Target (a bacterial cytoplasmic protein, or possibly one domain of it): MSEDVYQNRFRSAHQCSSGHRKEVLSSSECGCFYCISIFVPAEIEEWVDEDKDGEGQTALCPKCGIDSVIASDSGYPITRDFLSGMHEVWFA

Starting nanobody: QVQLVESGGGMVQPGGSLRLSCAASGFISGDSYMSWVRRAPGKGPEWVSTINLRSGRTSYAESVEGRFTISRDNAKNTLYLQMNSLKPEDTALYYCAKLLKSSGSSGKGYWGQGTQVTVSS

Predicted starting complex, target first:
Amino acid sequence: MSEDVYQNRFRSAHQCSSGHRKEVLSSSECGCFYCISIFVPAEIEEWVDEDKDGEGQTALCPKCGIDSVIASDSGYPITRDFLSGMHEVWFA
Amino acid sequence: QVQLVESGGGMVQPGGSLRLSCAASGFISGDSYMSWVRRAPGKGPEWVSTINLRSGRTSYAESVEGRFTISRDNAKNTLYLQMNSLKPEDTALYYCAKLLKSSGSSGKGYWGQGTQVTVSS
Repeated sequence: MSEDVYQNRFRSAHQCSSGHRKEVLSSSECGCFYCISIFVPAEIEEWVDEDKDGEGQTALCPKCGIDSVIASDSGYPITRDFLSGMHEVWFA
Repeated sequence: QVQLVESGGGMVQPGGSLRLSCAASGFISGDSYMSWVRRAPGKGPEWVSTINLRSGRTSYAESVEGRFTISRDNAKNTLYLQMNSLKPEDTALYYCAKLLKSSGSSGKGYWGQGTQVTVSS
């Protein structure tokens, strides 16, 4: 029961890793669940998944370049432990 | 079509050095990132290093910072990883990876077949 709830948090957090430009830019911290780095939104150099106006909606990690970024305003913890948990679910 | 071929792996004693190469063909102009990723036996992928091809900025995992250096030879379209002060925990299959814009799914990109690095006394 608690293991299933724990795993569901990682799966749910993945939904906060795309189409999230507004959330990212309003956040104090971001984390990458591929390379397990923590950084501030100002470090993000590139965005993908352009909207109708050509504005990218999904952040790329400034360290590894992968679209595996979650932001603190998502409500998920931006910690190495949580990011590592996401890494195991999505990349192991 | 992007093709990545890694080479330069081998067996080396602790403290030794190796230089890995990644020959790349079919690079799309405007792509900004290339990376080295490694996979130890029984483990998932571990990010090692990335270079931003536009800015030249490099970044490294904590476990390799100060020992490994990523670089690119623009004339040869080749990525390198200079690995110094090698440790047994560096033993892994090393891949170079090129990230491509795709359906917006995380973690997707191109990978080579890998080159084995074994650090053993």

The site lay mostly in target loops. It offered acidic residues (E45, E46, D49, D67), a stretch from L60 to I66, and aromatic surface at Y34 and the helical F91. Numbering runs sequentially along each chain, with no antibody scheme. All structures and binding changes were computed, and none was checked by experiment.

## Candidate 1: R54→Y + R57→Y

What R54→Y + R57→Y did, basically, was sharply reduce predicted binding. These CDR2 arginines had formed salt bridges with target E46 and E45, respectively, and the mutant had no reliable pose. Losing positive charge beside two carboxylates was the likely problem.

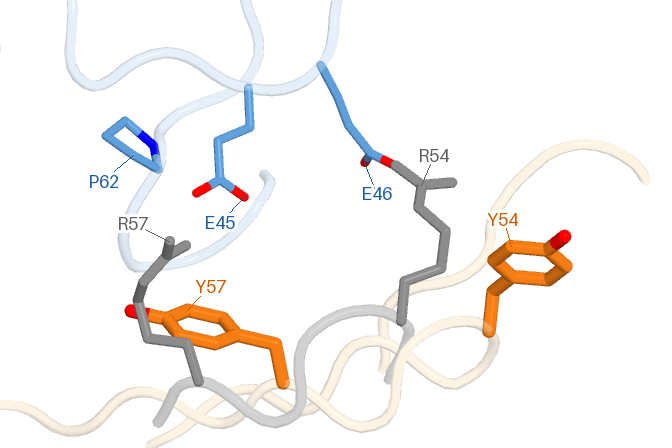
R54→Y + R57→Y near target E45, E46 and P62, with old side chains gray, new ones orange and target residues blue. Only one of the repeated predictions is pictured each time, with dashes for its possible hydrogen bonds; the text follows the consensus of the predictions, so the two can differ.

## Candidate 2: S35→A

For S35→A, the model expected binding to fall steeply. This CDR1 serine had only grazed target C64, yet the alanine version could not be placed confidently. So light a contact did not explain the loss.

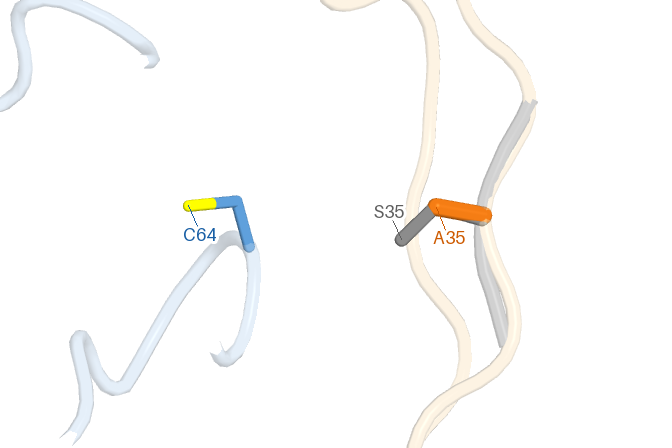
S35→A beside target C64, overlaid on the earlier pose.

## Candidate 3: Y33→K

Honestly, Y33→K looked like a big step backward in the prediction. The CDR1 tyrosine had rested against target E46, L60 and G65, while lysine gave no dependable pose. Even with an acid nearby, a flexible cation apparently could not replace the broad ring.

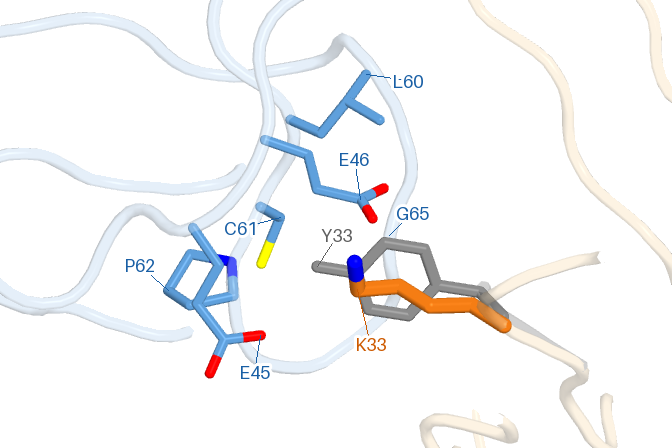
Y33→K among target E45, E46, L60 and G65.

## Candidate 4: S105→D

S105→D was predicted to be about neutral for binding, relative to the working design. Neither residue at this CDR3 position held a steady target contact. The pose shifted and added contacts elsewhere, including a salt bridge from binder K101 to target D49, but with no net benefit the replacement was dropped.

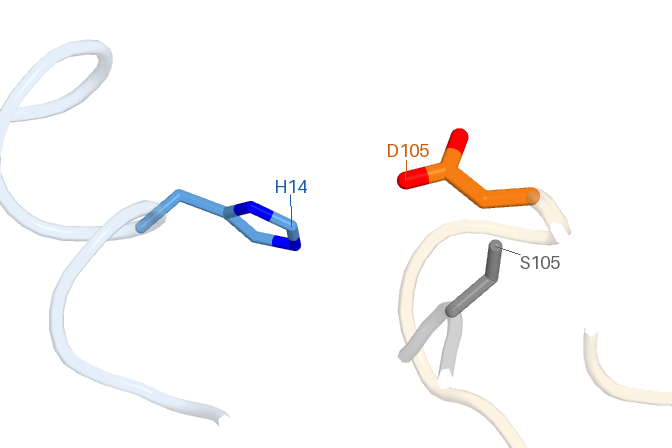
S105→D and target H14, shown in the new pose.

## Candidate 5: S59→L

The predicted consequence of S59→L for complex formation was a large loss. The CDR2 serine had nestled against target K63 and hydrogen-bonded to its backbone. Leucine is bulkier and has no hydroxyl, which may be why no convincing pose emerged.

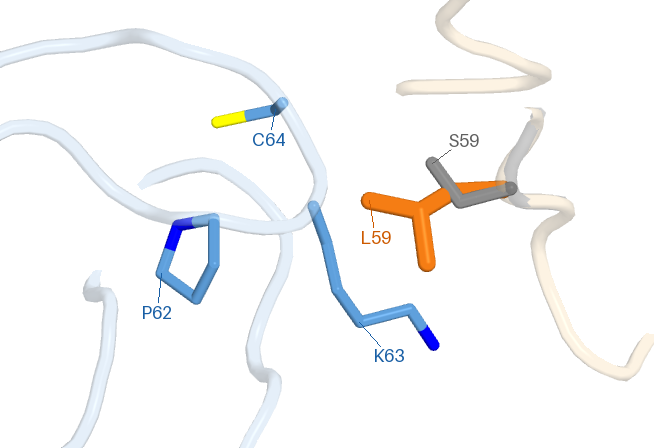
S59→L next to target P62, K63 and C64.

## Candidate 6: T50→L + R57→L

Basically, T50→L + R57→L slashed modelled binding. In CDR2, T50 had sat against target C64 and R57 had paired with target E45. The mutant's placement was uncertain, and either crowding or the missing charge could have been responsible.

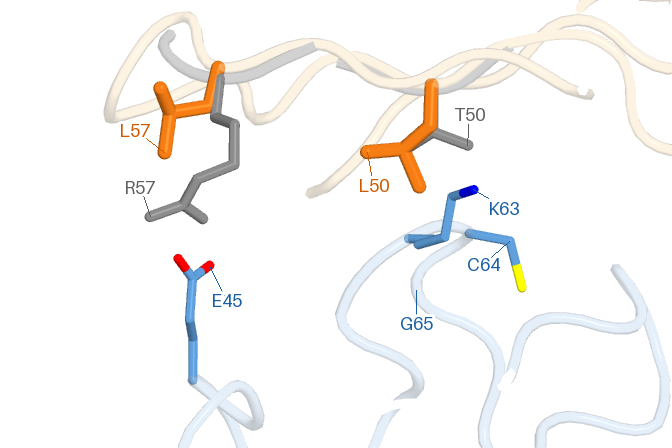
T50→L + R57→L with target E45, K63, C64 and G65.

## Candidate 7: R57→E + S106→M

For R57→E + S106→M, binding was expected to fall. Binder R57 had bridged to target E45, whereas S106 in CDR3 had no steady partner. Charge repulsion was the natural suspect, though the pair gave no trustworthy pose and neither replacement was tried alone.

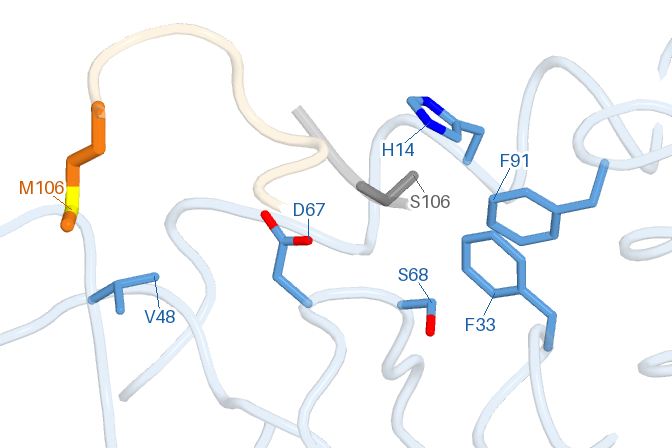
S106→M with target H14, F33, V48, D67, S68 and F91.

## Candidate 8: K101→V

The K101→V mutant looked like an improvement in the model. The CDR3 lysine had lacked a stable contact. In a shifted pose, valine lay against target I66 and F91, a plausible fit for a compact nonpolar group, and its backbone hydrogen-bonded to target D67. Binder L100 and S102 also engaged that aspartate, while framework P45 left target F91. This became the working design.

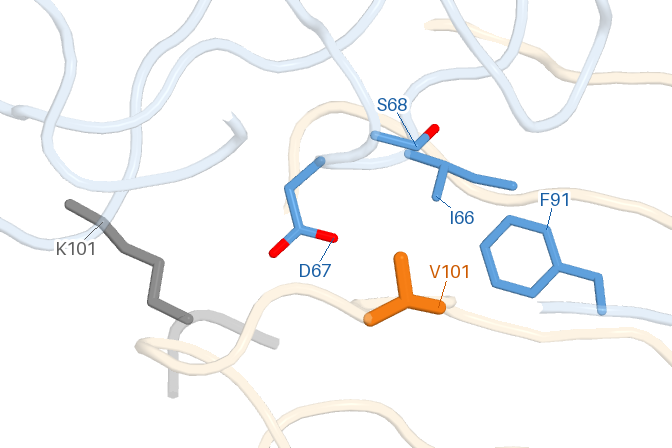
K101→V beside target I66, D67, S68 and F91.

## Candidate 9: N52→V + V101→S

Relative to the new working design, N52→V + V101→S was predicted to be highly detrimental. It removed the CDR2 amide that hydrogen-bonded to target E45 and the valine that touched target I66 and F91. No reliable pose remained, and either loss could have mattered.

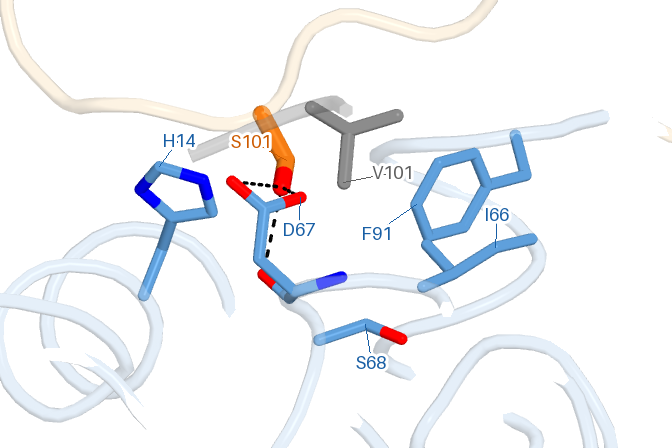
V101→S near target H14, I66, D67 and F91.

## Candidate 10: V101→I + S102→G

For complex formation, V101→I + S102→G meant a computed loss. The pose moved, and isoleucine met target V48 and I66, giving up target F91 and the backbone bond to target D67. Glycine kept its own backbone bond to that aspartate but lacked serine's side-chain bond. New contacts from binder S103 and S106 apparently did not compensate.

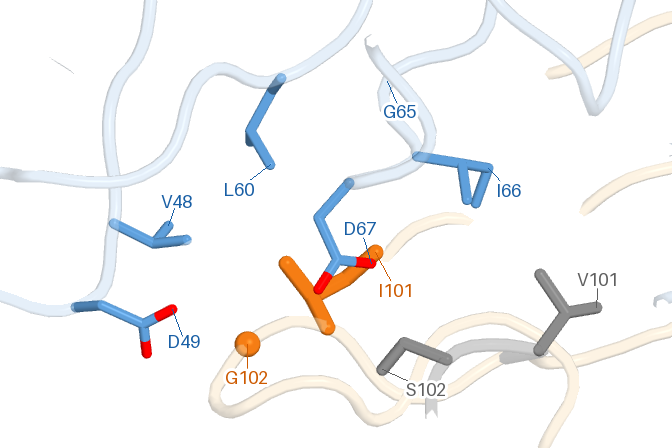
V101→I + S102→G with target V48, D49, I66 and D67.

## Candidate 11: L100→K + S103→N

What L100→K + S103→N did was boost predicted binding. Lysine only brushed target D67, where leucine had made fuller contact, and asparagine skimmed target H14 as well as S18, which serine had grazed.

The benefit may have been indirect: framework P45 now met target Y34 and F91, and the backbone of binder S105 bonded to target D49. Extra positive charge might also have suited the acidic site. Both replacements joined V101 in the working design.

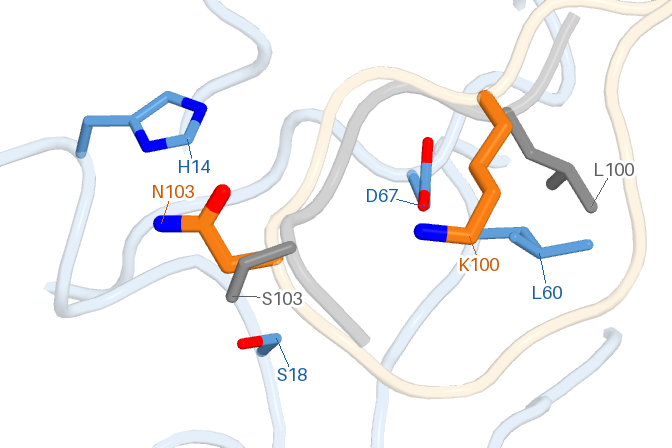
L100→K + S103→N near target H14, S18, L60 and D67.

## Candidate 12: K100→N + V101→I

For K100→N + V101→I, the model expected a steep drop in binding. Position 100 stayed in glancing contact with target D67. Valine had touched target I66, D67, S68 and F91, with backbone bonds to target H14 and D67, but isoleucine merely grazed target V48. As in candidate 10, the extra carbon may have fitted poorly, though it was never tested alone.

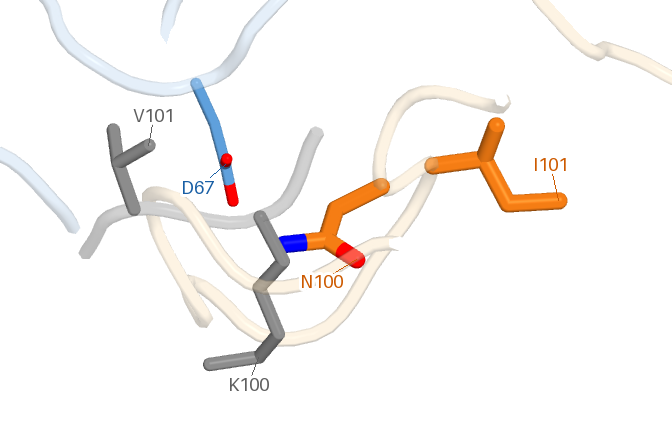
K100→N + V101→I beside target D67.

## Candidate 13: S102→I

Honestly, S102→I looked like a major setback for modelled binding. Isoleucine retained the backbone bond to target D67 but lost serine's side-chain bond and close contact there. Binder S35, P45 and V101 lost interactions too, suggesting that the hydroxyl had helped hold this arrangement together.

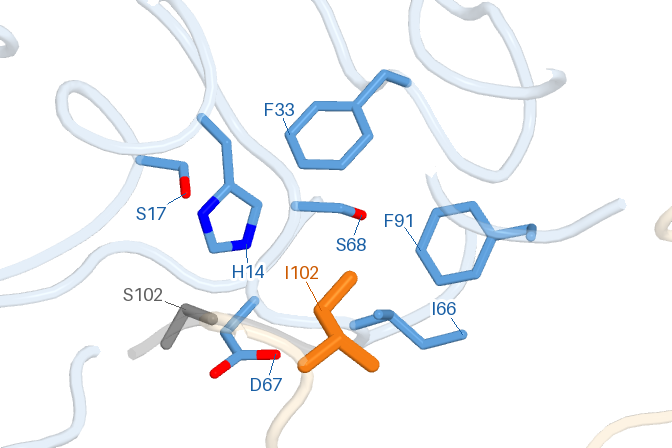
S102→I among target H14, F33, I66, D67 and F91.

## Candidate 14: Y33→F + S102→G

Y33→F + S102→G was predicted to be very harmful to binding. Phenylalanine stayed against target L60 and G65 but lost tyrosine's hydrogen bond to target E45 and contact with E46. Glycine again gave up the side-chain bond to target D67, and the pose shifted. Either missing hydroxyl could have contributed.

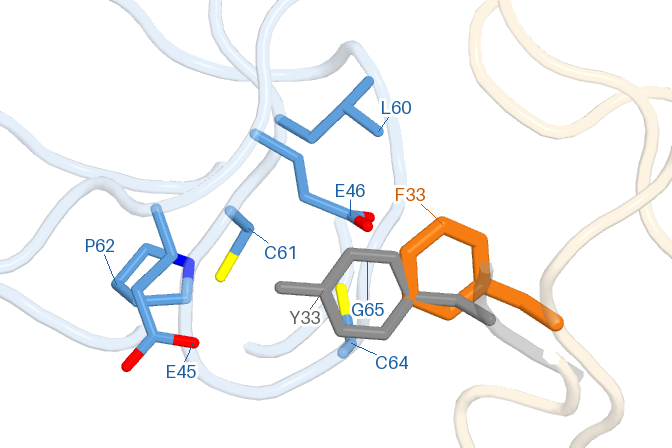
Y33→F with target E45, E46, L60 and G65.

## Candidate 15: R54→D + V101→S

The computed consequence of R54→D + V101→S was a large loss of binding. Aspartate found no steady partner where arginine had paired with target E46. In the altered pose, serine kept target F91 and the backbone bond to target D67 but lost valine's other contacts. Charge reversal and reduced nonpolar surface were both plausible causes.

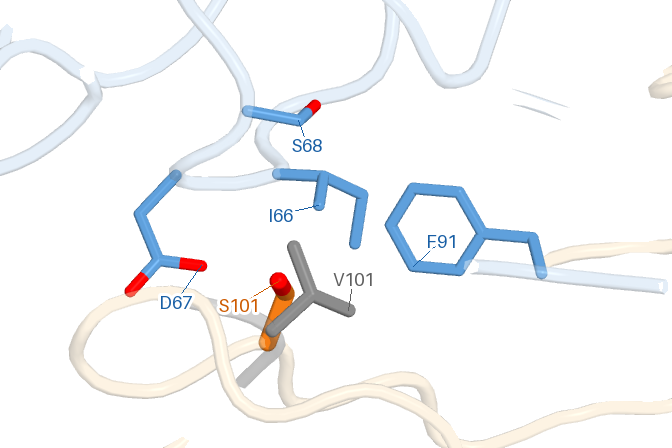
V101→S beside target I66, D67, S68 and F91.

## Candidate 16: V101→R

What V101→R did, basically, was reduce predicted binding. Arginine formed salt bridges with target D49 and D67 but abandoned valine's contacts with target H14, I66, S68 and F91. Although binder S102 now reached that phenylalanine, the new charge pairs apparently did not repay the lost packing.

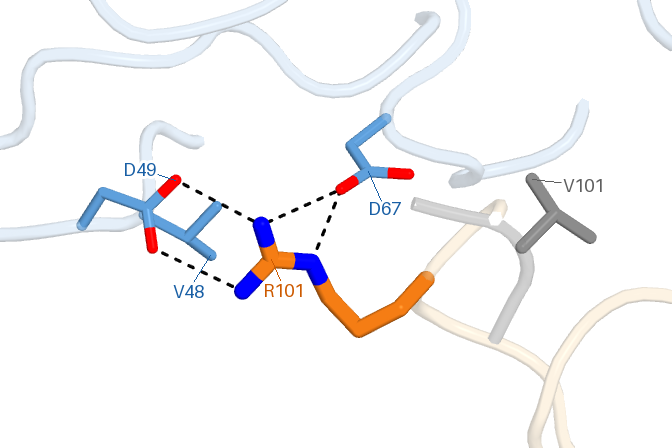
V101→R near target V48, D49 and D67.

## Candidate 17: G104→Y

For G104→Y, the model expected binding to weaken. The CDR3 glycine had lightly touched target S18 and D49, while tyrosine leaned on target F91 and bonded to its backbone. Binder P45, V101 and S106 lost contacts, so accommodating the ring may have cost more than it returned.

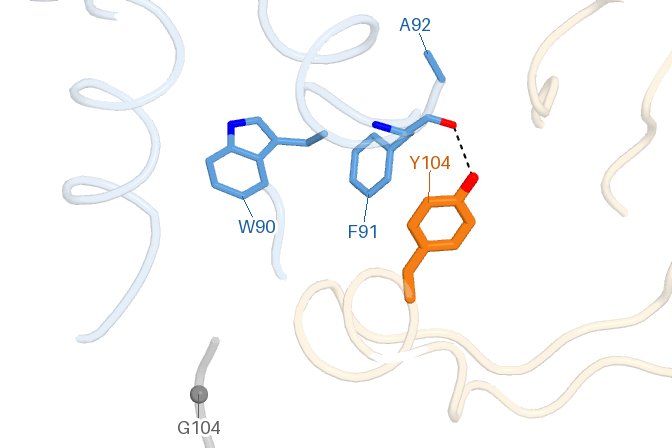
G104→Y with target W90, F91 and A92.

## Candidate 18: V101→R + S102→I

The V101→R + S102→I mutant looked like a large improvement in predicted binding. Arginine left valine's nonpolar partners to touch target V48 and bridge to target D49 and D67. Isoleucine traded serine's bonds with that last residue for contact with target Y34 and F91. Binder K100 gained a salt bridge to target E46, contact with target L60 and a backbone-to-backbone bond with target D67.

Each replacement alone had hurt this same working design. Together they apparently divided the job, with arginine serving the acids and isoleucine taking over the nonpolar role. Both were kept.

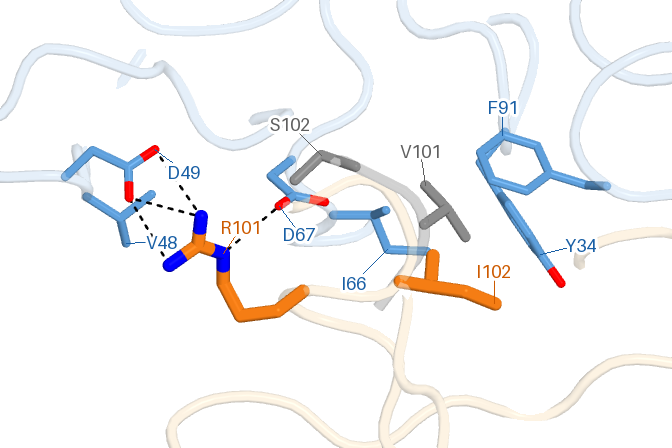
V101→R + S102→I among target Y34, V48, D49, I66, D67 and F91.

## What the predictions favored

The overall best was candidate 18, carrying L100→K + K101→R + S102→I + S103→N. It had a confidently modelled interface and was predicted to bind far better than the start.

Final nanobody: QVQLVESGGGMVQPGGSLRLSCAASGFISGDSYMSWVRRAPGKGPEWVSTINLRSGRTSYAESVEGRFTISRDNAKNTLYLQMNSLKPEDTALYYCAKLKRINGSSGKGYWGQGTQVTVSS

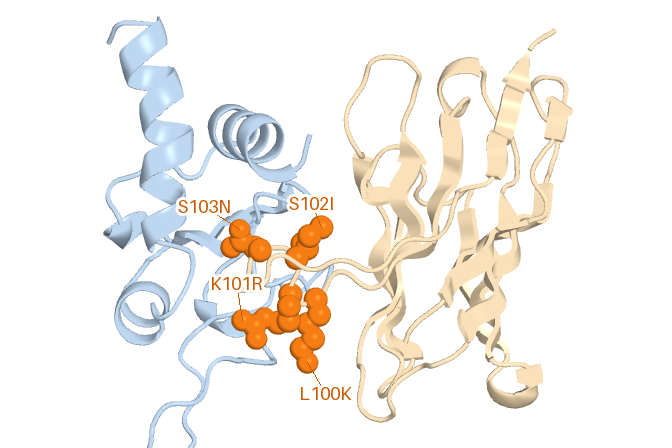
The final complex, with the target pale blue, the binder pale orange and side chains changed from the start as orange spheres.

The predictions favored positive side chains facing the target's acids: binder R57 at target E45, K100 at target E46, and R101 at target D49 and D67. They also favored nonpolar cover for target Y34, I66 and F91, shared among binder L99, I102 and framework P45 and W47. The amide of binder N103 ended up hydrogen-bonded to target H14 and S17, while the CDR3 backbone bonded to target D67.

Outside CDR3, the model preferred the binder's original tyrosine at 33 and small hydroxyl residues at 35 and 59, with less direct support for T50, N52 and R54. Changes to avoid included stripping positive charge from CDR2, leucine at 59 and, in the one setting tried, tyrosine in place of G104. Above all, the predictions favored binder R101 and I102 as a pair, since neither helped without the other.